Swapping residues in a minibinder against an Emiliania huxleyi poly [ADP-ribose] polymerase

The target is poly [ADP-ribose] polymerase from Emiliania huxleyi, possibly just one domain of it.

Target sequence: MVRVPASSDEHDHVESDFRRSISAFFLQSRYRSGQQPQVLVEAVHRVQNRPQWRRYCLLRDELRLRERAPDDAAAMRRFERERLYHGTDEATADKIAHNNFNRSFCGKNATRLGHGSYFALHAGYSLRYAPPDGRGVRRIYACRIYVTYKDSQAYPEYLISFRLDK

Starting 80-residue minibinder: MNYFEELKKMSPEERHDLFHRIAKKLAKKLLKKGYSVEEINRRLSEYFIKNGLIDEDDPDVPEYFFFEVDGRTFVVQFRR

Co-folded model of the target and the binder:
């Protein structure tokens, strides 16, 4: 994983999307004024896993051809979503960065919590699955996902490390 | 059976375990009957809506749940 510089446009875009997503969830969950936790983003890391990214792209392109979409942009608008959130603990976050959400990661020593992956439009939902580590730092992946009834795949694009003050 | 009222009482971990058990059991059953992955994914999503496992307007519902059975990936889409 590569740290995204805090001064970069890439960092600003990822952090802004994340903050909007949490704020929308808190409003819908009826948090009272002054009772909403403060979100302190400590780092944004880009997941740079070329084999897994190439696999994601290959499978996505294969799906596009099967769906007979008029062009790549039309297919991507129908089936691919960006900024879907997945909360995780520290140990699992490292495994996802190296292995993606694949079966072999979950299969050999899977616990009850290792049997599936939720993805949410609102990062606030994903907070439930993002416990703090010993330093109070929580971890949520911002993912790119394509989904059809025939095939689906996720790629963890960014890891967002943050704290809640309250 | 309608799960809606029971879901309100569950922790996130309990909901995860319940969703996974239901989805896995149904996917295994349909695989034995010879259904395709596409047909199974469609039926999974319909089953969850029909049995009160999804409130499409609830912010506490995720967008997707991915899981594996027999080396194949399946998905429940929680929103229409």
């Amino acid at each position: 994983m590569v740290r995204v510089p805090a001064s970069s446009d890439e960092h600003d875009h990822v952090e802004s999307d994340f903050r909007r997503s949490i704020s929308a969830f808190f409003l819908q969950s009826r948090y009272r004024s002054g009772q909403q936790p403060q979100v302190l983003v400590e780092a944004v890391h880009r997941v740079q896993n070329r084999p897994q990214w190439r696999r994601y792209c290959l499978l996505r392109d294969e799906l596009r051809l099967r769906e007979r979409a008029p062009d790549d942009a039309a297919a991507m608008r129908r089936f691919e979503r960006e900024r879907l959130y997945h909360g995780t603990d520290e140990a699992t976050a490292d495994k996802i960065a190296h292995n993606n959400f694949n079966r072999s990661f979950c299969g050999k020593n899977a616990t009850r919590l290792g049997h599936g992956s939720y993805f949410a439009l609102h990062a606030g939902y994903s907070l439930r699955y993002a416990p703090p580590d010993g330093r109070g730092v929580r971890r949520i992946y911002a993912c790119r996902i394509y989904v059809t009834y025939k095939d689906s795949q996720a790629y963890p694009e960014y890891l967002i490390s943050f704290r809640l003050d309250k | 059976m309608n799960y809606f009222e029971e879901l309100k009482k569950m922790s996130p971990e309990e909901r995860h375990d319940l969703f996974h058990r239901i989805a896995k059991k149904l996917a295994k059953k349909l695989l034995k009957k010879g259904y395709s992955v596409e047909e199974i994914n469609r039926r999974l999503s319909e089953y969850f809506i029909k049995n009160g496992l999804i409130d499409e307007d609830d912010p506490d519902v995720p967008e997707y749940f991915f899981f594996e059975v027999d080396g194949r990936t399946f998905v429940v889409q929680f929103r229409r």

The structures here are computed, so read every effect on binding as a prediction rather than a measurement.

The first mutant combines R42A, E68Q and Q77Y. Binder R42 rests on target Y149, E68 grazes target N102, and Q77 lies against target V147. Predicted binding after these swaps is about the same, so the starting design remains the parent sequence, the best design so far and the base for the next mutant. Y77 adds contact with target Y149 and a hydrogen bond to the T148 backbone, while A42 lets go and Q68 stays peripheral. The gain and loss may cancel.

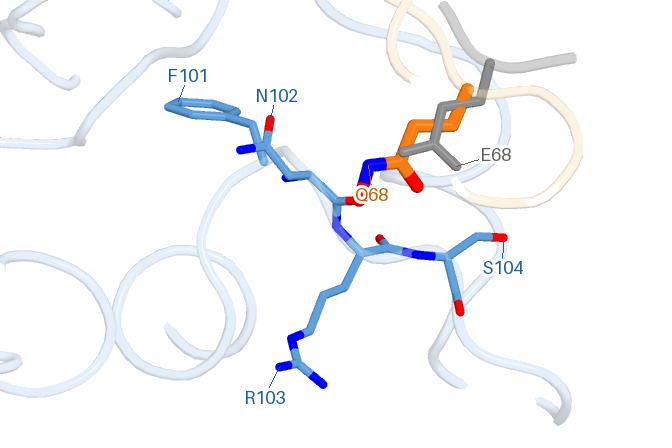
E68Q beside target N102 and R103, with the old side chain gray, the new one orange and target residues blue. Dashes in these pictures mark polar contacts in a single prediction; some don't hold up in repeat predictions, and the text doesn't count them.

Next come H20F, N41H and D60N. Binder H20 and N41 hydrogen-bond to the backbones of target H115 and Y149, respectively, and loop residue D60 forms a salt bridge with target R128. With these swaps, the binder's modelled hold loosens. H41 keeps its hydrogen bond but loses its packing, F20 packs without a hydrogen bond, and neutral N60 settles against target F25. The lost polar contacts may contribute, though no swap is tested alone.

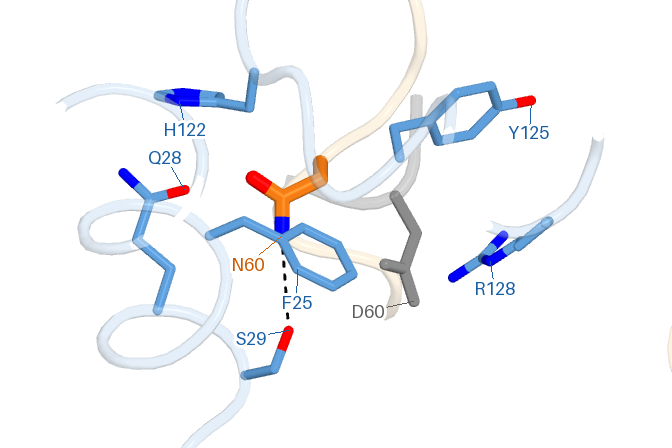
D60N with target F25, Y125 and R128.

V61A and Q77P change a loop valine that brushes target Y125 and the second-strand glutamine on target V147. This mutant is predicted to underperform the parent sequence, and it cannot be placed reliably on the target. Proline lacks a backbone NH and fits poorly in most strands, which makes it the likelier culprit.

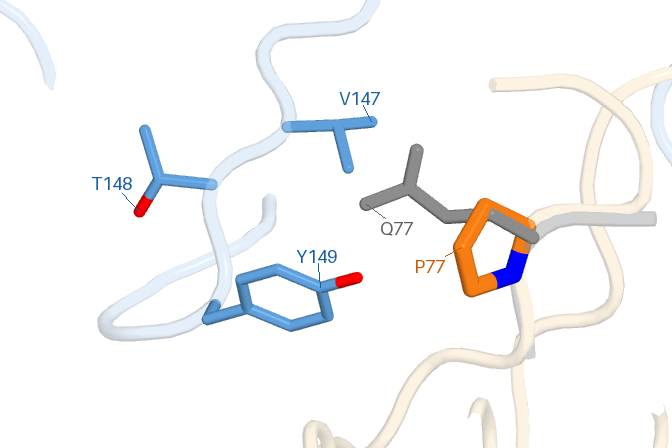
Q77P near target V147, T148 and Y149.

D60G and F65R replace the binder's partner for target R128 and a first-strand ring lying across target G116, S117 and Y118. The pair is flagged for a predicted affinity loss. The binder shifts, G60 makes no salt bridge, and binder P12 and H16 lose their packing on target R128 and Y118. R65 does hydrogen-bond to the target's G116 backbone, but that apparently cannot make up for the disturbance.

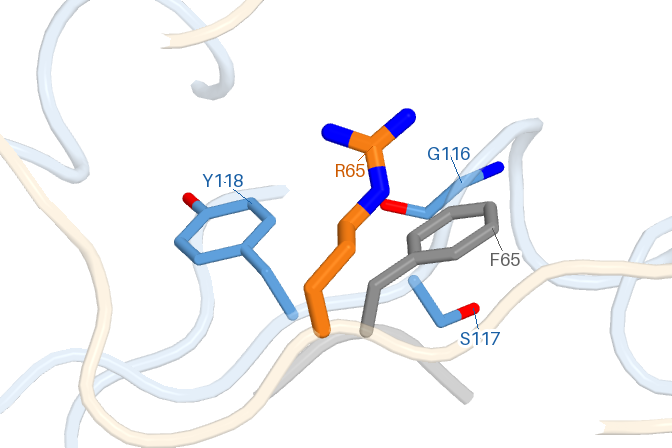
F65R against target G116, S117 and Y118.

D17T, P62M, F65L and F66R go in together. Binder D17 has no steady contact, P62 and F65 share target Y118, and F66 sits among target F119, I145, V147 and S152. Computed binding after the swaps is weaker. T17 only skims target Y118, M62 keeps the proline's partners, and L65 retains Y118 alone. R66 trades packing for hydrogen bonds to target F101, N102 and S152, probably a poor exchange beside such a hydrophobic patch.

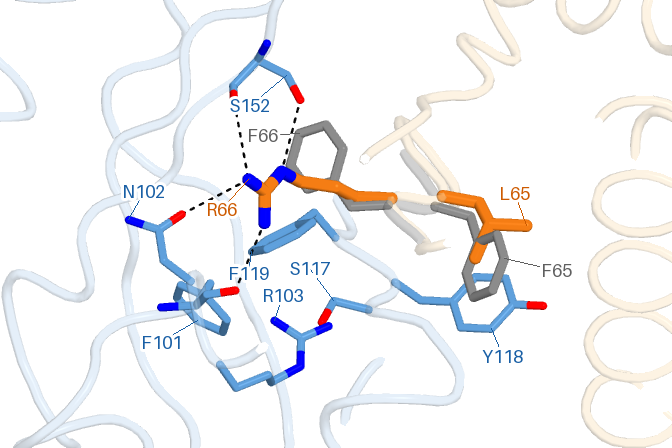
F66R and F65L with target N102, Y118, F119 and S152.

V37L, V61Q and E68D all sit at the rim, where the old residues lightly touch target Y149 and K150, Y125, and N102, respectively. The predicted hold is essentially unchanged. L37 and Q61 remain marginal and the shorter D68 has no lasting contact, which suggests these side chains contribute little in this pose.

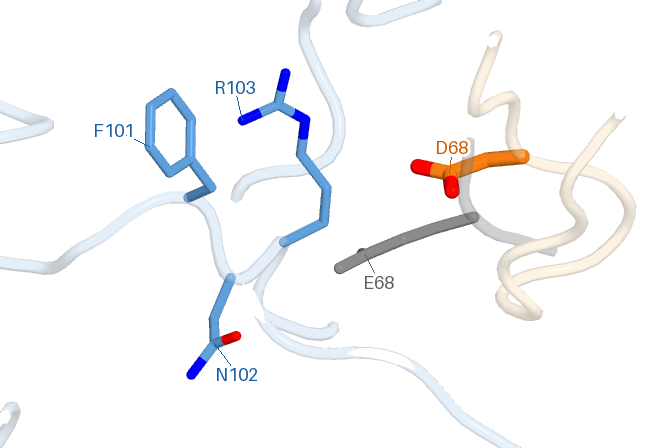
E68D near target F101, N102 and R103.

The next mutant carries R42L, D60E, P62W and Y64W. Binder R42 meets target Y149, D60 pairs with target R128, and P62 rests on target Y118 and Y125. Binder Y64 packs against target L84, I145 and V147 and hydrogen-bonds to R81 and the F119 backbone. The mutant falls far below the parent sequence in the predictions, with no dependable bound structure. Two tryptophans so close to the paired backbones may simply be too bulky.

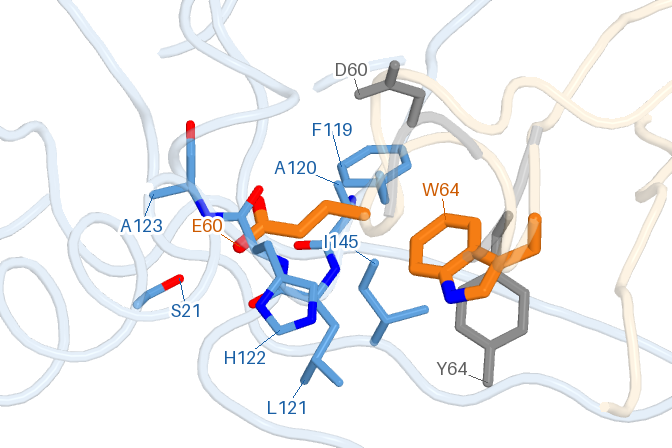
Y64W and D60E laid onto the earlier design's pose, near target F119, L121 and H122.

Now take H16L, H20D, V61E and F66M. In the binder's second helix, H16 touches target Y118 and H20 engages target H115. V61 is peripheral, and F66 occupies the patch around target F119. The flag here is a predicted affinity gain, and this mutant becomes the parent sequence. L16 spans target H115 and Y118, D20 hydrogen-bonds to the target's G116 backbone, and E61 stays marginal. M66 keeps the backbone bond to target S117 while packing on F119, S152 and Q153. Binder D17 and K24 also gain hydrogen bonds to target H115 and G114. A better-seated helix is a plausible reason, but the credit belongs to the set.

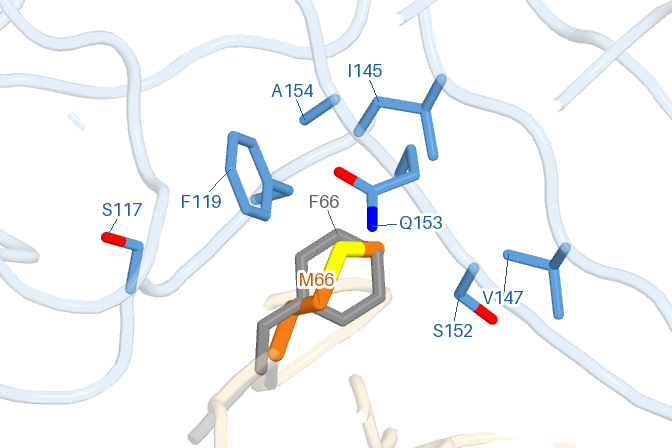
F66M among target S117, F119, S152 and Q153.

E13Q and Q77K change a helix residue and a strand residue, neither of which has a steady target contact in this parent sequence. Predicted binding afterward is stronger, and both swaps carry forward. K77 lies on target V147 and Y149, binder N41 and R42 regain their packing on that tyrosine, and Q13 just reaches target Y129. Lysine's long hydrocarbon stem may suit this surface, covering it while leaving the charge in water.

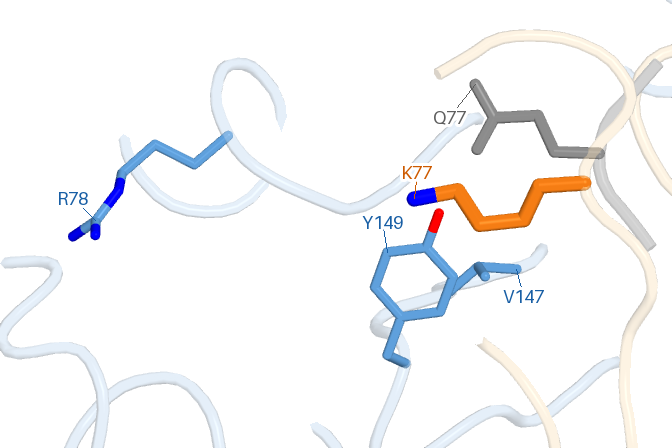
Q77K with target R78, V147 and Y149.

F19Y, S45N, P62V and V75E follow. Binder F19 contacts target Y118, S45 skims target Y149, P62 fits against target Y118, A120 and Y125, and V75 covers target V147. With these swaps, the modelled hold loosens sharply. Y19 and N45 have no stable contact, while V62 and E75 hardly reach the target. Removing the proline may reshape the turn into the first strand, and glutamate is probably a poor partner for the target's valine.

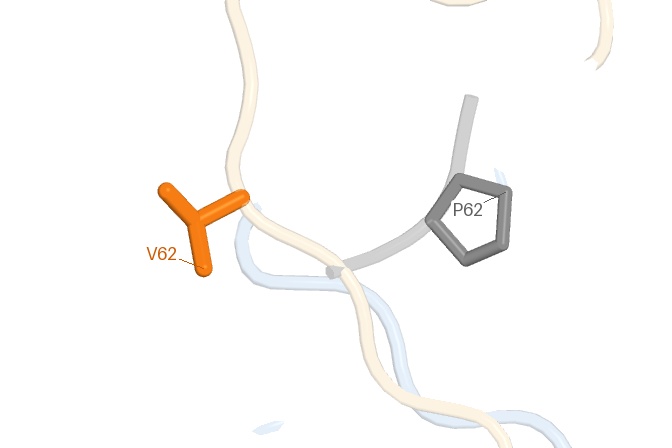
P62V, with the old binder laid onto the new pose.

Another mutant has L16E, P59M, D60Q and Y64P. Binder L16 now touches target H115, Y118 and Y129, P59 grazes target Q28 and H122, D60 leans on target F25, and Y64 pairs its backbone with target F119. The mutant is expected to underperform the parent sequence by a wide margin, and no trustworthy pose emerges. Proline at 64 would likely disrupt the strand pairing, while E16 would put a charge against aromatic rings.

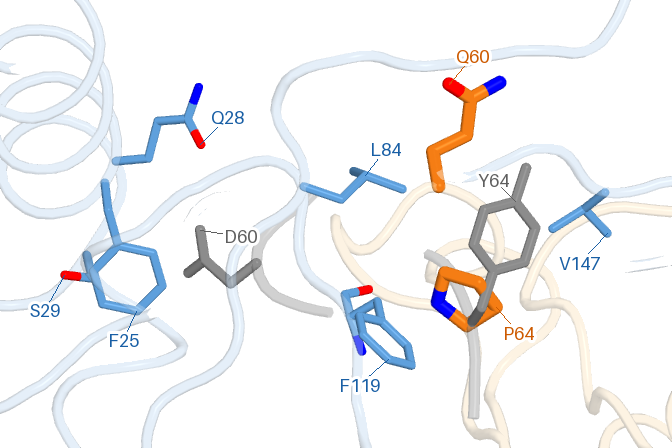
Y64P and D60Q laid onto the earlier design's pose, with target F25, L84, F119 and V147.

Q13E and K24R restore glutamate at a position brushing target Y129 and replace the lysine bonded to the target's G114 backbone. This pair is flagged as making little difference to predicted affinity, so the parent sequence stays. R24 makes the same hydrogen bond and E13 drops its faint contact. That hints that Q77K mattered more than E13Q earlier, although the reversion is not tested alone.

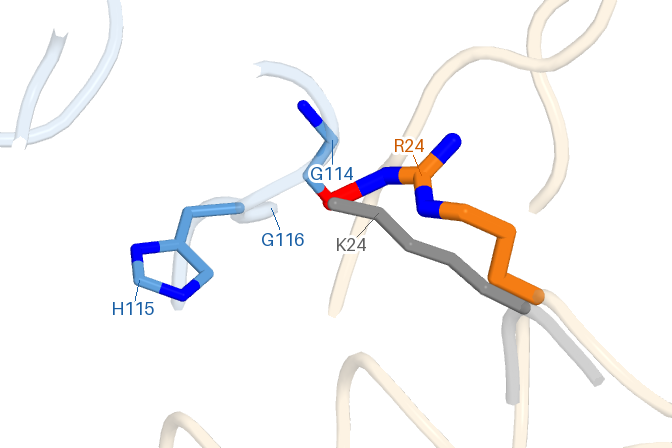
K24R beside target G114, H115 and G116.

Consider P12E, F19L, M66A and G71M. Binder P12 sits on target R128 and Y129, F19 on target Y118, and M66 on target F105, F119 and S152, while G71 is at the edge of target R103 and S104. Computed binding after these swaps is far weaker. There is no reliable complex to inspect, but shrinking residues 19 and 66 plausibly removes packing from helix and strand at once.

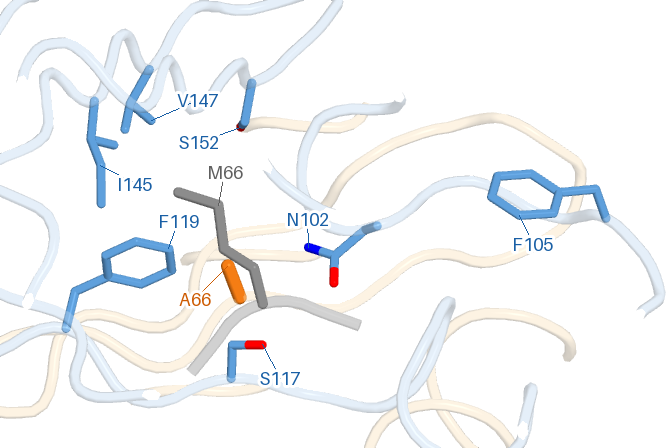
M66A among target F105, F119, I145 and S152.

E38D, P62I, F65Y and F67G come next. Binder E38 lies along target Y149 and K150, P62 and F65 both meet target Y118, and F67 lightly touches target N102 and G116. The predicted hold becomes much looser, and the binder's placement is uncertain. Glycine may destabilize the first strand, and losing the proline may disturb the loop leading into it.

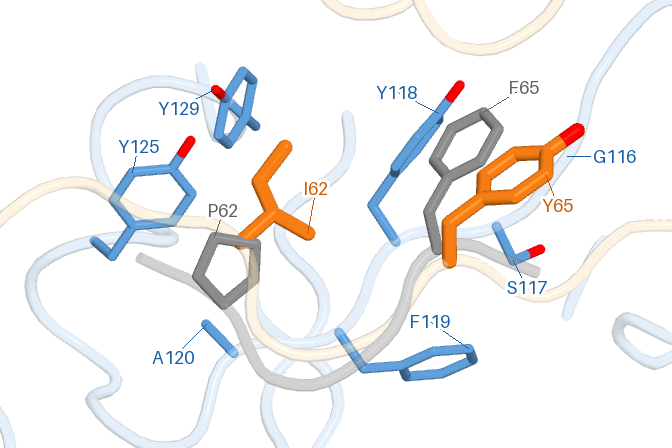
P62I and F65Y with target G116, Y118, A120 and Y125.

R15K, F19H and V76I alter an arginine close to the like-charged target R128, the ring on target Y118, and a strand residue with no steady target contact. This mutant is predicted to outperform the parent sequence and takes its place. H19 keeps the packing on target Y118 and adds a hydrogen bond to it, K15 is still near the same positive charge, and I76 stays off the interface. A ring that both packs and bonds is the most visible explanation, though the other swaps may contribute.

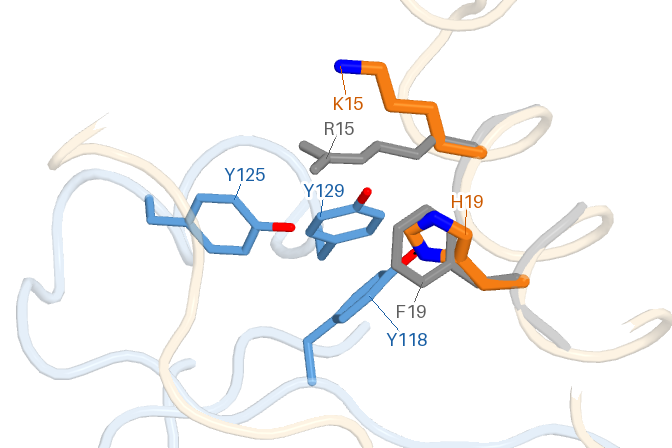
R15K and F19H near target Y118, Y125 and Y129.

D20P, E68K and V75A are tried on that background. Binder D20 hydrogen-bonds to the target backbone at G116, E68 now does so at R103 and S104, and V75 rests on target V147. The flag is for a large predicted affinity loss. P20 packs on target G114 and H115 without the hydrogen bond, and binder K24 loses its bond too. K68 moves to target F105 and C106, while A75 still touches V147. Proline probably distorts the helix, and lysine's side chain cannot accept hydrogen bonds as glutamate's does.

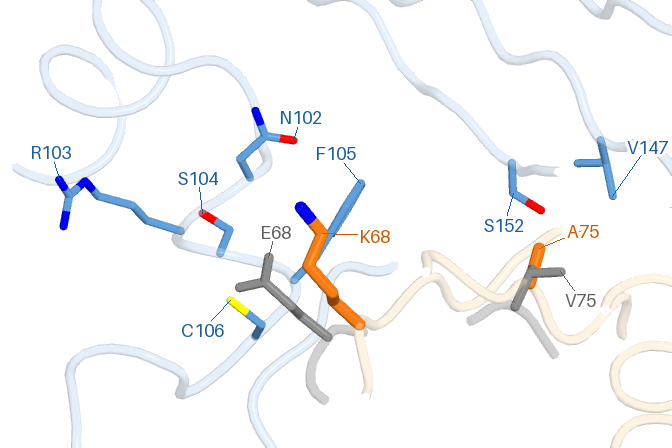
E68K and V75A with target R103, S104, F105, C106 and V147.

L16F, D58S, D60L and F65L change two binder residues on target Y118, L16 and F65, and two loop aspartates that now form salt bridges with target R30. Predicted binding afterward is about the same, so the parent sequence is kept. F16 spreads onto target H115 and G116, L65 keeps the old contacts, S58 disengages, and L60 lies on target F25 and S29. Added packing may offset the lost salt bridges, or those bridges may be worth little.

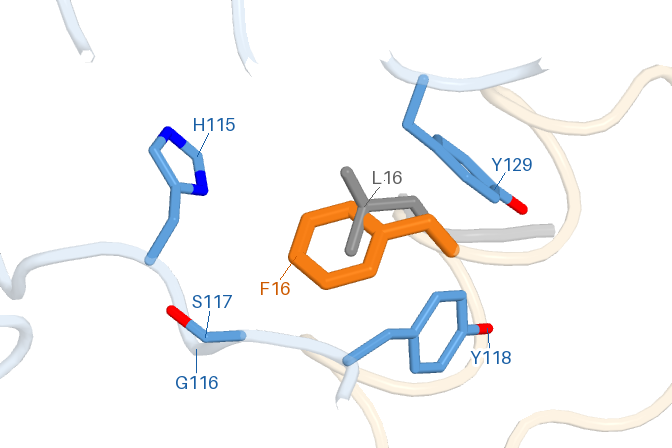
L16F against target H115, G116 and Y118.

The best design overall carries E13Q, R15K, H16L, F19H, H20D, V61E, F66M, V76I and Q77K. It is predicted to bind far better than the start, with a confidently modelled interface.

Final sequence: MNYFEELKKMSPQEKLDLHDRIAKKLAKKLLKKGYSVEEINRRLSEYFIKNGLIDEDDPDEPEYFMFEVDGRTFVIKFRR

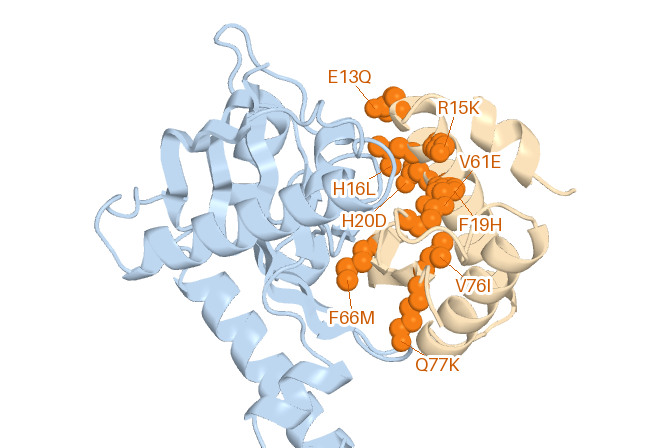
The whole final complex, with the target pale blue, the binder pale orange and side chains that differ from the start as orange spheres.

The predictions favor a binder whose first strand, residues 63 to 66, pairs its backbone with target S117 and F119 and covers the neighboring side chains. That means tyrosine at binder 64, a hydrophobic residue at 65 (phenylalanine, with leucine tolerated in one combination) and a sizeable nonpolar one such as methionine at 66. Proline is favored at 62, since every mutant replacing it fares worse, though always alongside other swaps.

On the binder's second helix, the favored set is P12 against target R128 and Y129, leucine or phenylalanine at 16, and a hydrogen-bonding ring at 19 for target Y118. Aspartate at binder 20 and lysine or arginine at 24 engage the target backbone at G116 and G114. Elsewhere, binder E38, N41, R42, V75 and a long side chain such as K77 cover target V147, Y149 and K150, while binder E68 and T73 hydrogen-bond to target N102 through S104.

Binder positions 13, 37, 58 and 61 look more forgiving. With the caveat that these swaps all come in groups, the predictions argue against new prolines in the strands or mid-helix, glycine in the first strand, tryptophans at 62 and 64, alanine at 66, and charges at the packing positions 16, 65, 66 and 75.